The target is a peptidase M15A C-terminal domain-containing protein. Its binding site combines helices, neighbouring strands and several loops, and the binder is a 94-residue helical miniprotein.

Target sequence: MKYFTINELTKSSTAEAKGIDNTPAPEVERNLTALVDNVLDPLREIYGKPITVNSGYRCPELNRAVGGVSNSHHVKGYAADITAGSPEENERLFNIIRHNFKFTQNLDEKGFRWVHVSYIPSDLRCESLHLK

Starting binder: DSNFGGIDVENELRYFLNKKKKFEKEDPALGKKAIELAKVAAELEELKRQLAEAKKAGDKKGIKKVRKELIKVLERIARILRELKKLYEEYLKQ

Co-folded model of the target and the binder:
């Protein structure tokens, strides 16, 4: 892991406020490592500028607290919500992902306010969507 | 439990903070609200620092007190985000 860390992918102000332990189990840490090694680090290398992680792993309790769906890819450490600081730059991230990598999901959220990306090694469906 | 009124605080806070300078140039109401958001976001970061210090000190009462304040600040951020979303939608109709 070159540009991203497990710690950065598990930080949550909601977890801190509510006293929720969001420490990843070893299996979740392996999933986060796979996401970084196969998508986030290569993406950062191609993009060439900083990328912020807004949200990564959410344990089940944290996921409920933030109103996430029960089958969210965040719950197993498969997903991260990322931003490069603007819709224009987030569209660039979305397109780099779509054209260069194997992944599970690559989602434009609310007109590129952020990008949700997920990587499940057994289910690399390479699904790119624009969500409202 | 509070999901902050259905607002995705982590993602929406980042989005609107990144637009603060643009909002200040484009519209006084948007700019003023974005400045308010930035001030409350700084309060959030300061409370996170205080929580870390209370944990390091083993101060159980301090931990509970700071967590209560953290929840209040996150709820205020969510309210400001909803107001910003409304103001921005109105601005785009112009």
């Amino acid at each position: 892991m070159k540009y991203f860390t497990i710690n950065e992918l598990t930080k949550s102000s909601t977890a801190e406020a509510k006293g929720i332990d969001n420490t990843p189990a070893p299996e979740v840490e392996r999933n986060l490592t796979a996401l970084v090694d196969n998508v986030l680090d290569p993406l950062r290398e191609i993009y060439g500028k900083p990328i912020t992680v807004n949200s990564g792993y959410r344990c089940p309790e944290l996921n409920r607290a933030v109103g996430g769906v029960s089958n969210s890819h965040h719950v197993k450490g498969y997903a991260a919500d990322i931003t490069a600081g603007s819709p224009e730059e987030n569209e660039r991230l979305f397109n780099i992902i779509r054209h260069n990598f194997k992944f599970t999901q690559n989602l434009d959220e609310k007109g590129f306010r952020w990008v949700h990306v997920s990587y499940i090694p057994s289910d690399l469906r390479c699904e790119s969507l624009h969500l409202k | 439990d509070s999901n902050f009124g259905g607002i995705d605080v982590e993602n929406e806070l980042r989005y609107f903070l990144n637009k603060k300078k643009k909002f200040e140039k484009e519209d006084p109401a948007l700019g003023k609200k974005a400045i308010e958001l930035a001030k409350v976001a700084a309060e959030l970061e300061e409370l996170k620092r205080q929580l870390a210090e209370a944990k390091k000190a083993g101060d159980k009462k301090g931990i509970k007190k700071v967590r209560k304040e953290l929840i209040k600040v996150l709820e205020r951020i969510a309210r400001i985000l909803r107001e910003l979303k409304k103001l921005y939608e109105e601005y785009l109709k112009q």

Every structure and outcome here is computed, not measured. Each variant is made from and compared with the incumbent, the best design so far, and only helpful swaps carry forward.

## Variant 1

Problem: What does R14Q/R67L, in binder helices 1 and 3, do?

Solution: The pair is predicted to be very harmful. In the incumbent, Arg14 lies against target Thr52, Asn54 and Thr83, hydrogen-bonding to Asn54, while binder Arg67 bonds to target Glu16's backbone. The variant has no reliable placement, so neither swap can be singled out.

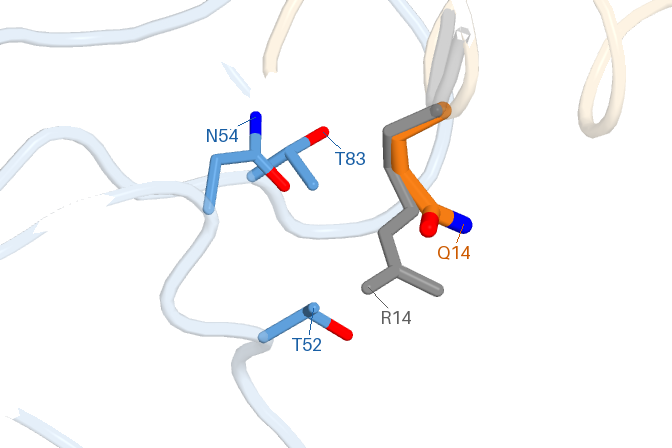
R14Q beside target Thr52, Asn54 and Thr83, with the old side chain gray, the new orange and target residues blue. The close-ups each come from a single predicted structure, whose polar contacts are dashed; the text goes by what most predictions agree on, which may be fewer bonds.

## Variant 2

Problem: Does D1E, lengthening the binder's first side chain, matter?

Solution: It is predicted to be harmless. Binder Asp1 only grazes target Lys18, and glutamate finds no lasting partner.

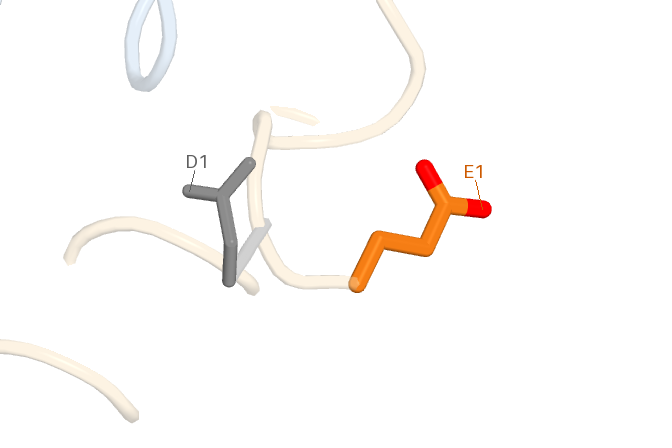
D1E, with the old binder overlaid on the new pose and no target residue close enough to draw.

## Variant 3

Problem: How does R67H in helix 3 fare?

Solution: The prediction is very harmful. Histidine keeps the hydrogen bond to target Glu16's backbone and the contact with Ala17, but loses Gly19. Arginine's reach or charge may suit this helix end better.

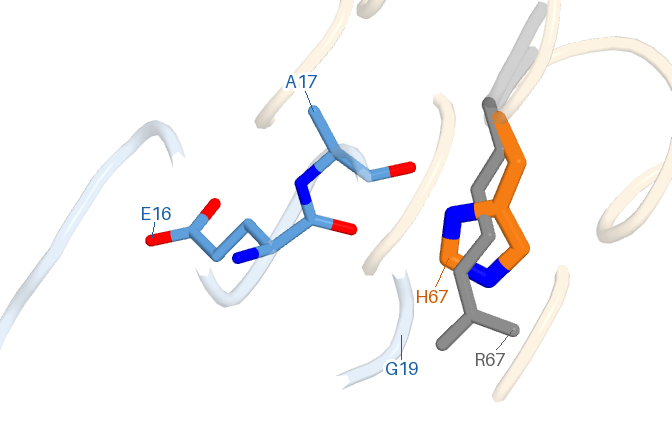
R67H beside target Glu16, Ala17 and Gly19.

## Variant 4

Problem: What follows from K48N in helix 2?

Solution: This swap is predicted to be harmful. Asparagine still hydrogen-bonds to target Ser13, but binder Glu10 loses its bond to that serine's backbone, and binder Arg67 leaves target Gly19. Despite new contacts elsewhere, the shorter side chain may seat the binder less well.

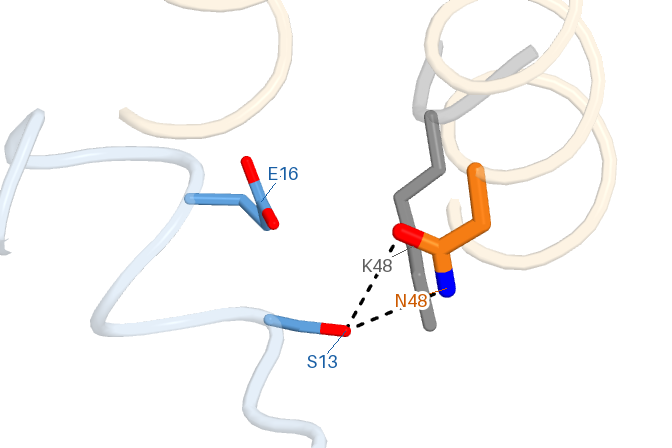
K48N beside target Ser13 and Glu16.

## Variant 5

Problem: What happens with N11D in helix 1?

Solution: It is predicted to be very harmful. Binder Asn11 hydrogen-bonds to target Asn54 and Asp81 and rests against Trp114. Aspartate loses the Asp81 bond and sets like charges together, a likely reason the binder shifts.

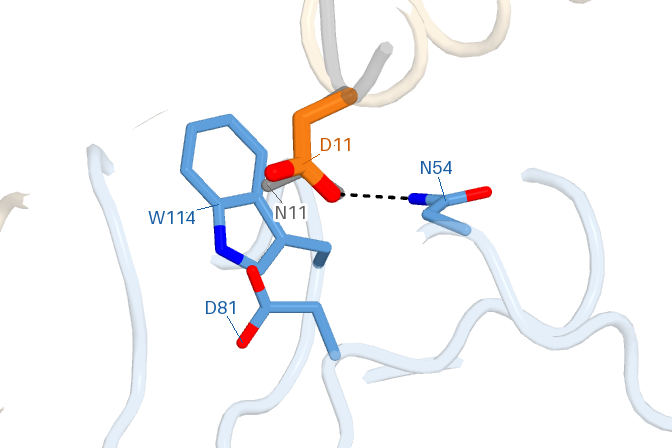
N11D beside target Asn54, Asp81 and Trp114.

## Variant 6

Problem: How does E12I/F16V in helix 1 compare?

Solution: The pair comes out very harmful in prediction, with no dependable pose. Binder Glu12 forms salt bridges with target Lys110 and Arg113, whereas binder Phe16 only brushes Arg113. Losing the bridges is a plausible cause, though the swaps are not separated.

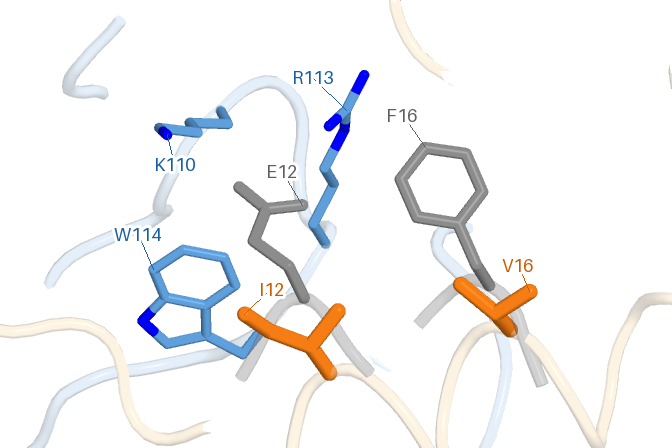
E12I/F16V overlaid on the earlier pose, beside target Lys110, Arg113 and Trp114.

## Variant 7

Problem: What does D1Q do at the binder's tip?

Solution: Removing this charge is predicted to be harmless. Glutamine, like aspartate, merely skims target Lys18.

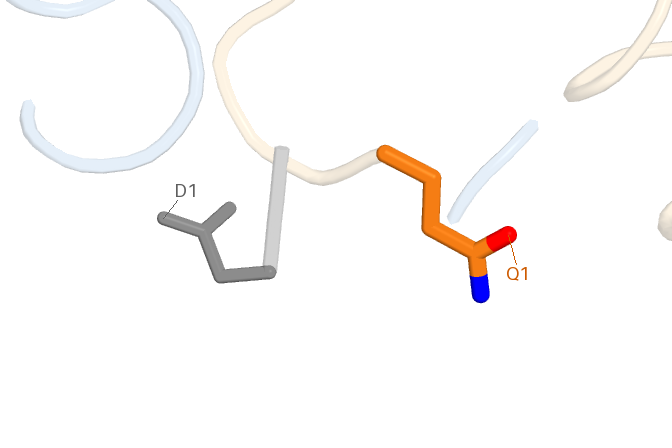
D1Q, with the old binder overlaid on the new pose and no target residue close enough to draw.

## Variant 8

Problem: What comes of Y15F, removing a hydroxyl from helix 1?

Solution: It is predicted to be helpful and joins the incumbent. Either ring rests against target Pro87 and Arg113, and binder Tyr88 now meets Arg113 too. The proline and the arginine's hydrocarbon stem may prefer a less polar neighbour.

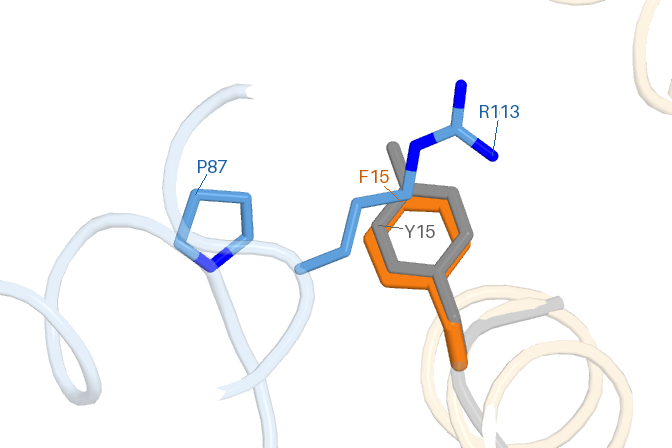
Y15F beside target Pro87 and Arg113.

## Variant 9

Problem: How does F15E fare at the same position?

Solution: Glutamate is predicted to be very harmful, leaving no reliable placement. It probably cannot replace the ring's broad contact with target Pro87 and Arg113, despite complementing the arginine's charge.

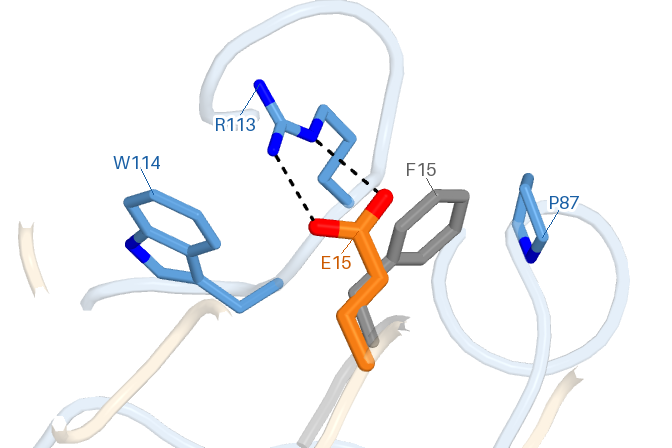
F15E beside target Pro87, Arg113 and Trp114.

## Variant 10

Problem: What does L70M/I71N do in helix 3?

Solution: Predicted to be helpful, both swaps carry forward. The old residues each touch target Ala17. Binder Met70 also reaches target Glu16, while binder Asn71 adds hydrogen bonds to target Lys18 and Ala17's backbone. Together these gains may outweigh lost contacts, including those of binder Leu44 and Leu74 with target Ser13.

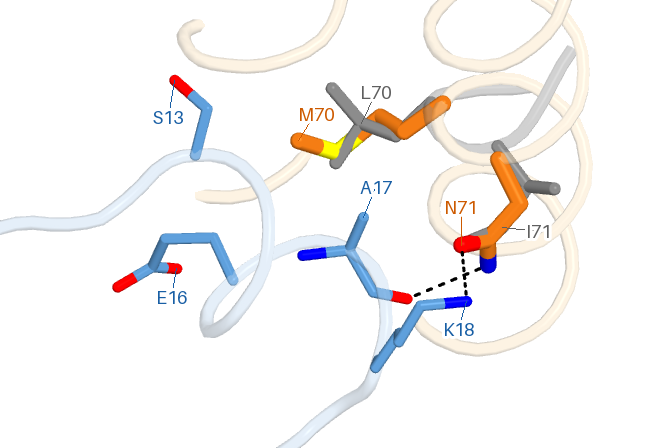
L70M/I71N beside target Ser13, Glu16, Ala17 and Lys18.

## Variant 11

Problem: What follows from E12Q in helix 1?

Solution: The amide is predicted to be harmful. Salt bridges to target Lys110 and Arg113 and contact with Trp114 give way to a hydrogen bond with Arg113, suggesting that the negative charge matters.

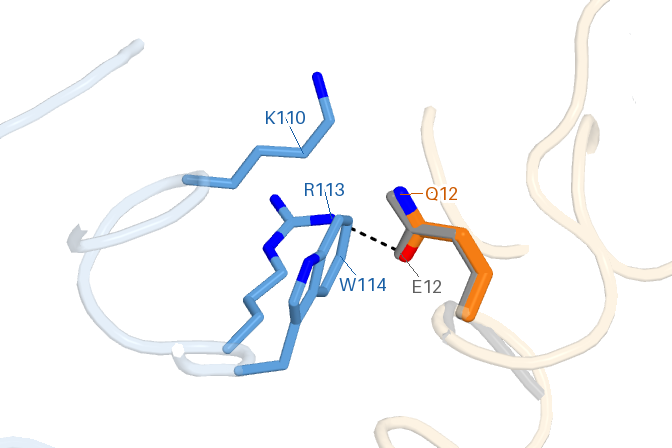
E12Q beside target Lys110, Arg113 and Trp114.

## Variant 12

Problem: How does N11Y in helix 1 compare?

Solution: The prediction is very harmful, and no trustworthy pose emerges. Tyrosine is probably too bulky to reproduce asparagine's bonds to target Asn54 and Asp81.

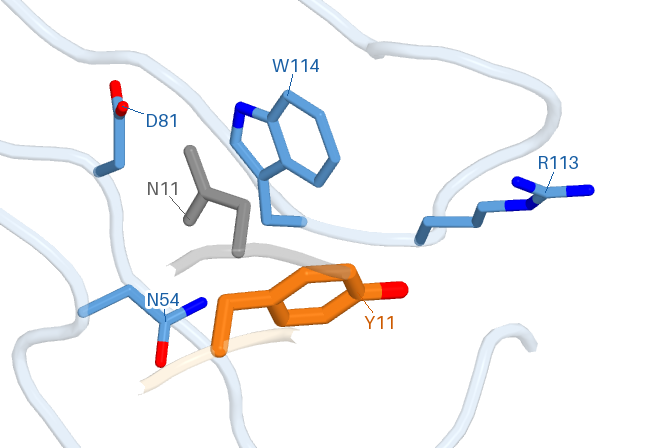
N11Y beside target Asn54, Asp81, Arg113 and Trp114.

## Variant 13

Problem: What comes of K85D, reversing a charge in helix 3?

Solution: The reversal is predicted to be helpful and is kept. Binder Lys85 sits near the likewise positive target Lys110, whereas aspartate bridges to Lys110 and Arg113. Binder Glu89 also pairs with that arginine. Replacing repulsion with attraction likely explains the gain.

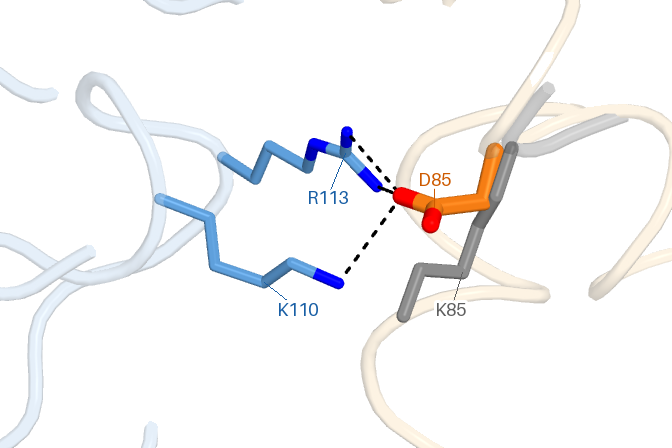
K85D beside target Lys110 and Arg113.

## Variant 14

Problem: What happens with N11D/R14E in helix 1?

Solution: Together they are predicted to be harmful. Binder Asp11 loses the hydrogen bond to target Asp81, and binder Glu14 retains only packing against target Asn54. Extra negative charge near Asp81 may be responsible.

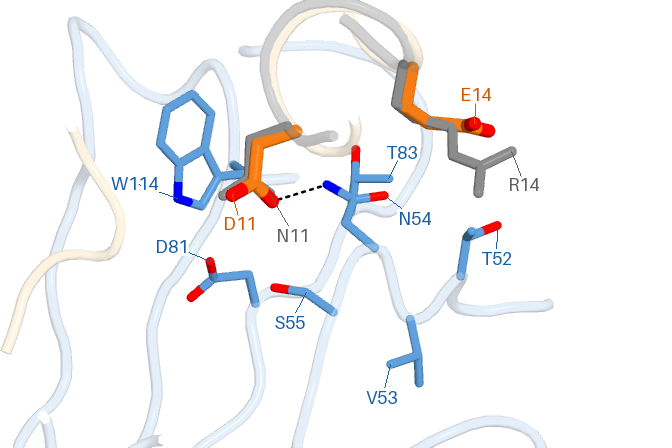
N11D/R14E with target residues including Thr52, Asn54, Asp81 and Thr83.

## Variant 15

Problem: How does D8F/R14Y, in the opening loop and helix 1, fare?

Solution: This pair is predicted to be harmful. Binder residue 8 leaves target Asp81 and Trp114 for Val66, while binder Tyr14 lacks arginine's contact with target Thr83 and bond to Asn54. Either swap could carry the cost.

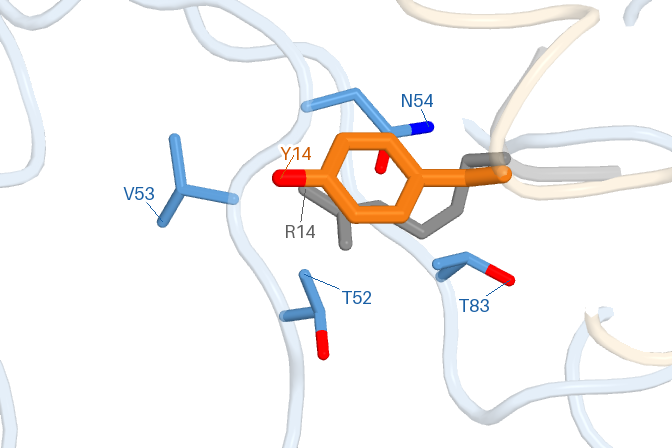
R14Y beside target Thr52, Val53, Asn54 and Thr83.

## Variant 16

Problem: What does R14Q do alone?

Solution: It is predicted to be harmless, and the incumbent stays. Glutamine still lies against target Thr52 and Asn54, so the lost Asn54 bond and Thr83 contact seem dispensable. This points toward R67L in variant 1, although the background differs.

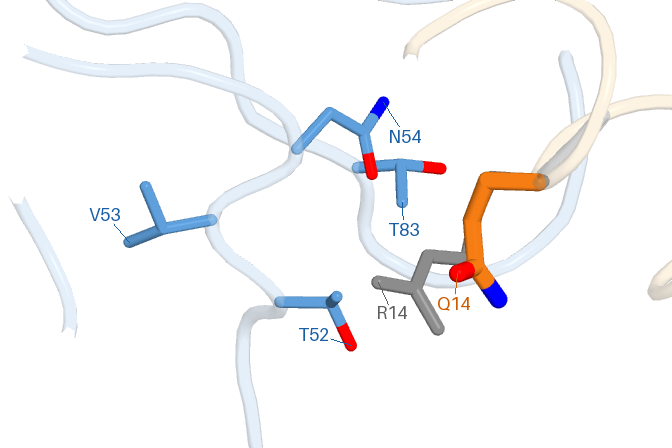
R14Q beside target Thr52, Val53, Asn54 and Thr83.

## Variant 17

Problem: What follows from D1L/F16E, at the tip and in helix 1?

Solution: The combination is predicted to be harmful. Binder Asp1 grazes target Arg64 and Ala65, binder Phe16 grazes target Arg113, and neither replacement holds a contact. Packing elsewhere against target Trp114 and Pro87 thins, but the contacts give no clear explanation.

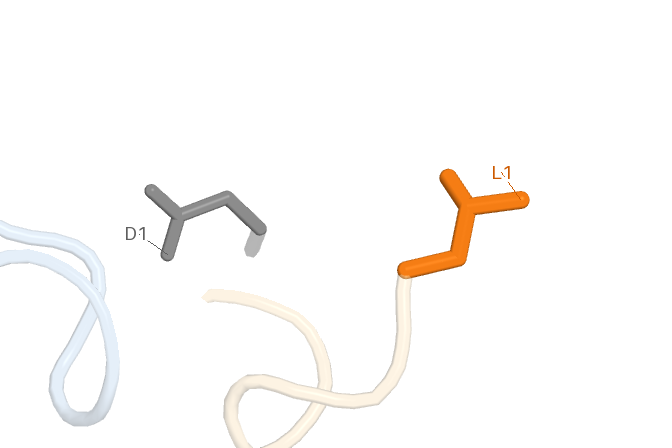
D1L, with the old binder overlaid on the new pose and no target residue close enough to draw.

## Variant 18

Problem: How does N11W in helix 1 compare?

Solution: Tryptophan is predicted to be very harmful. It bonds to target Asn54's backbone but loses Asp81 and Trp114, and the binder shifts, probably to accommodate the large ring.

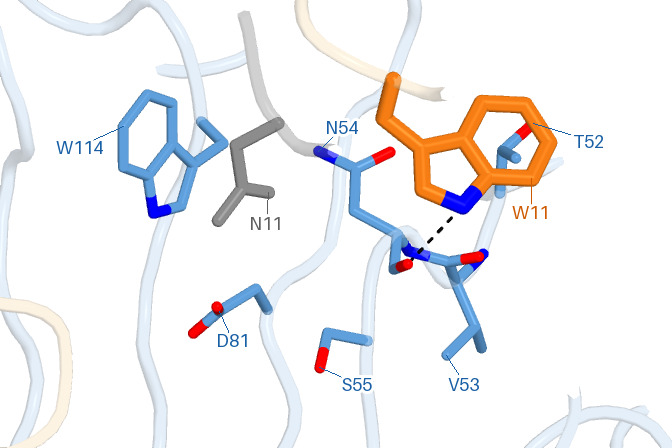
N11W with target residues including Asn54, Asp81 and Trp114.

## Variant 19

Problem: What does E89Q do in helix 3?

Solution: Predicted to be harmless, it leaves the incumbent in place. The salt bridge to target Arg113 fades to a glancing contact, and binder Asp85 loses its bridge to target Lys110. Neither link appears essential.

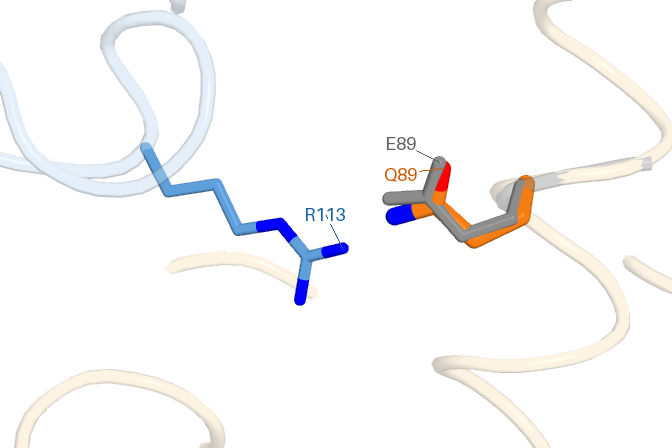
E89Q beside target Arg113.

## What the target wants

The best design carries Y15F/L70M/I71N/K85D and ranks far above the start, with a confidently predicted interface.

Its sequence: DSNFGGIDVENELRFFLNKKKKFEKEDPALGKKAIELAKVAAELEELKRQLAEAKKAGDKKGIKKVRKEMNKVLERIARILRELDKLYEEYLKQ

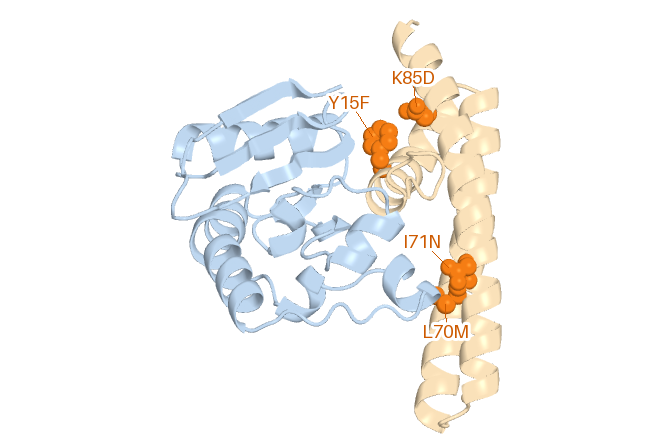
The final complex, with the target pale blue, the binder pale orange and side chains that differ from the start as orange spheres.

In binder helix 1, the predictions favor a compact, neutral Asn11 bonding to target Asn54 and Asp81, an acidic Glu12 facing target Lys110 and Arg113, and a nonpolar Phe15 ring against target Pro87 and Arg113. An acid at binder position 85 complements the same positive patch.

Along target Ser13 to Gly19, they favor the binder's long, basic Lys48 and Arg67, with Met70 and Asn71 as a pair. Binder positions 1, 14 and 89 each tolerate glutamine.

The predictions argue against acids or large rings at binder position 11, losing the charge at 12, an acid at 15, shorter replacements at 48 and 67, and a positive charge at 85.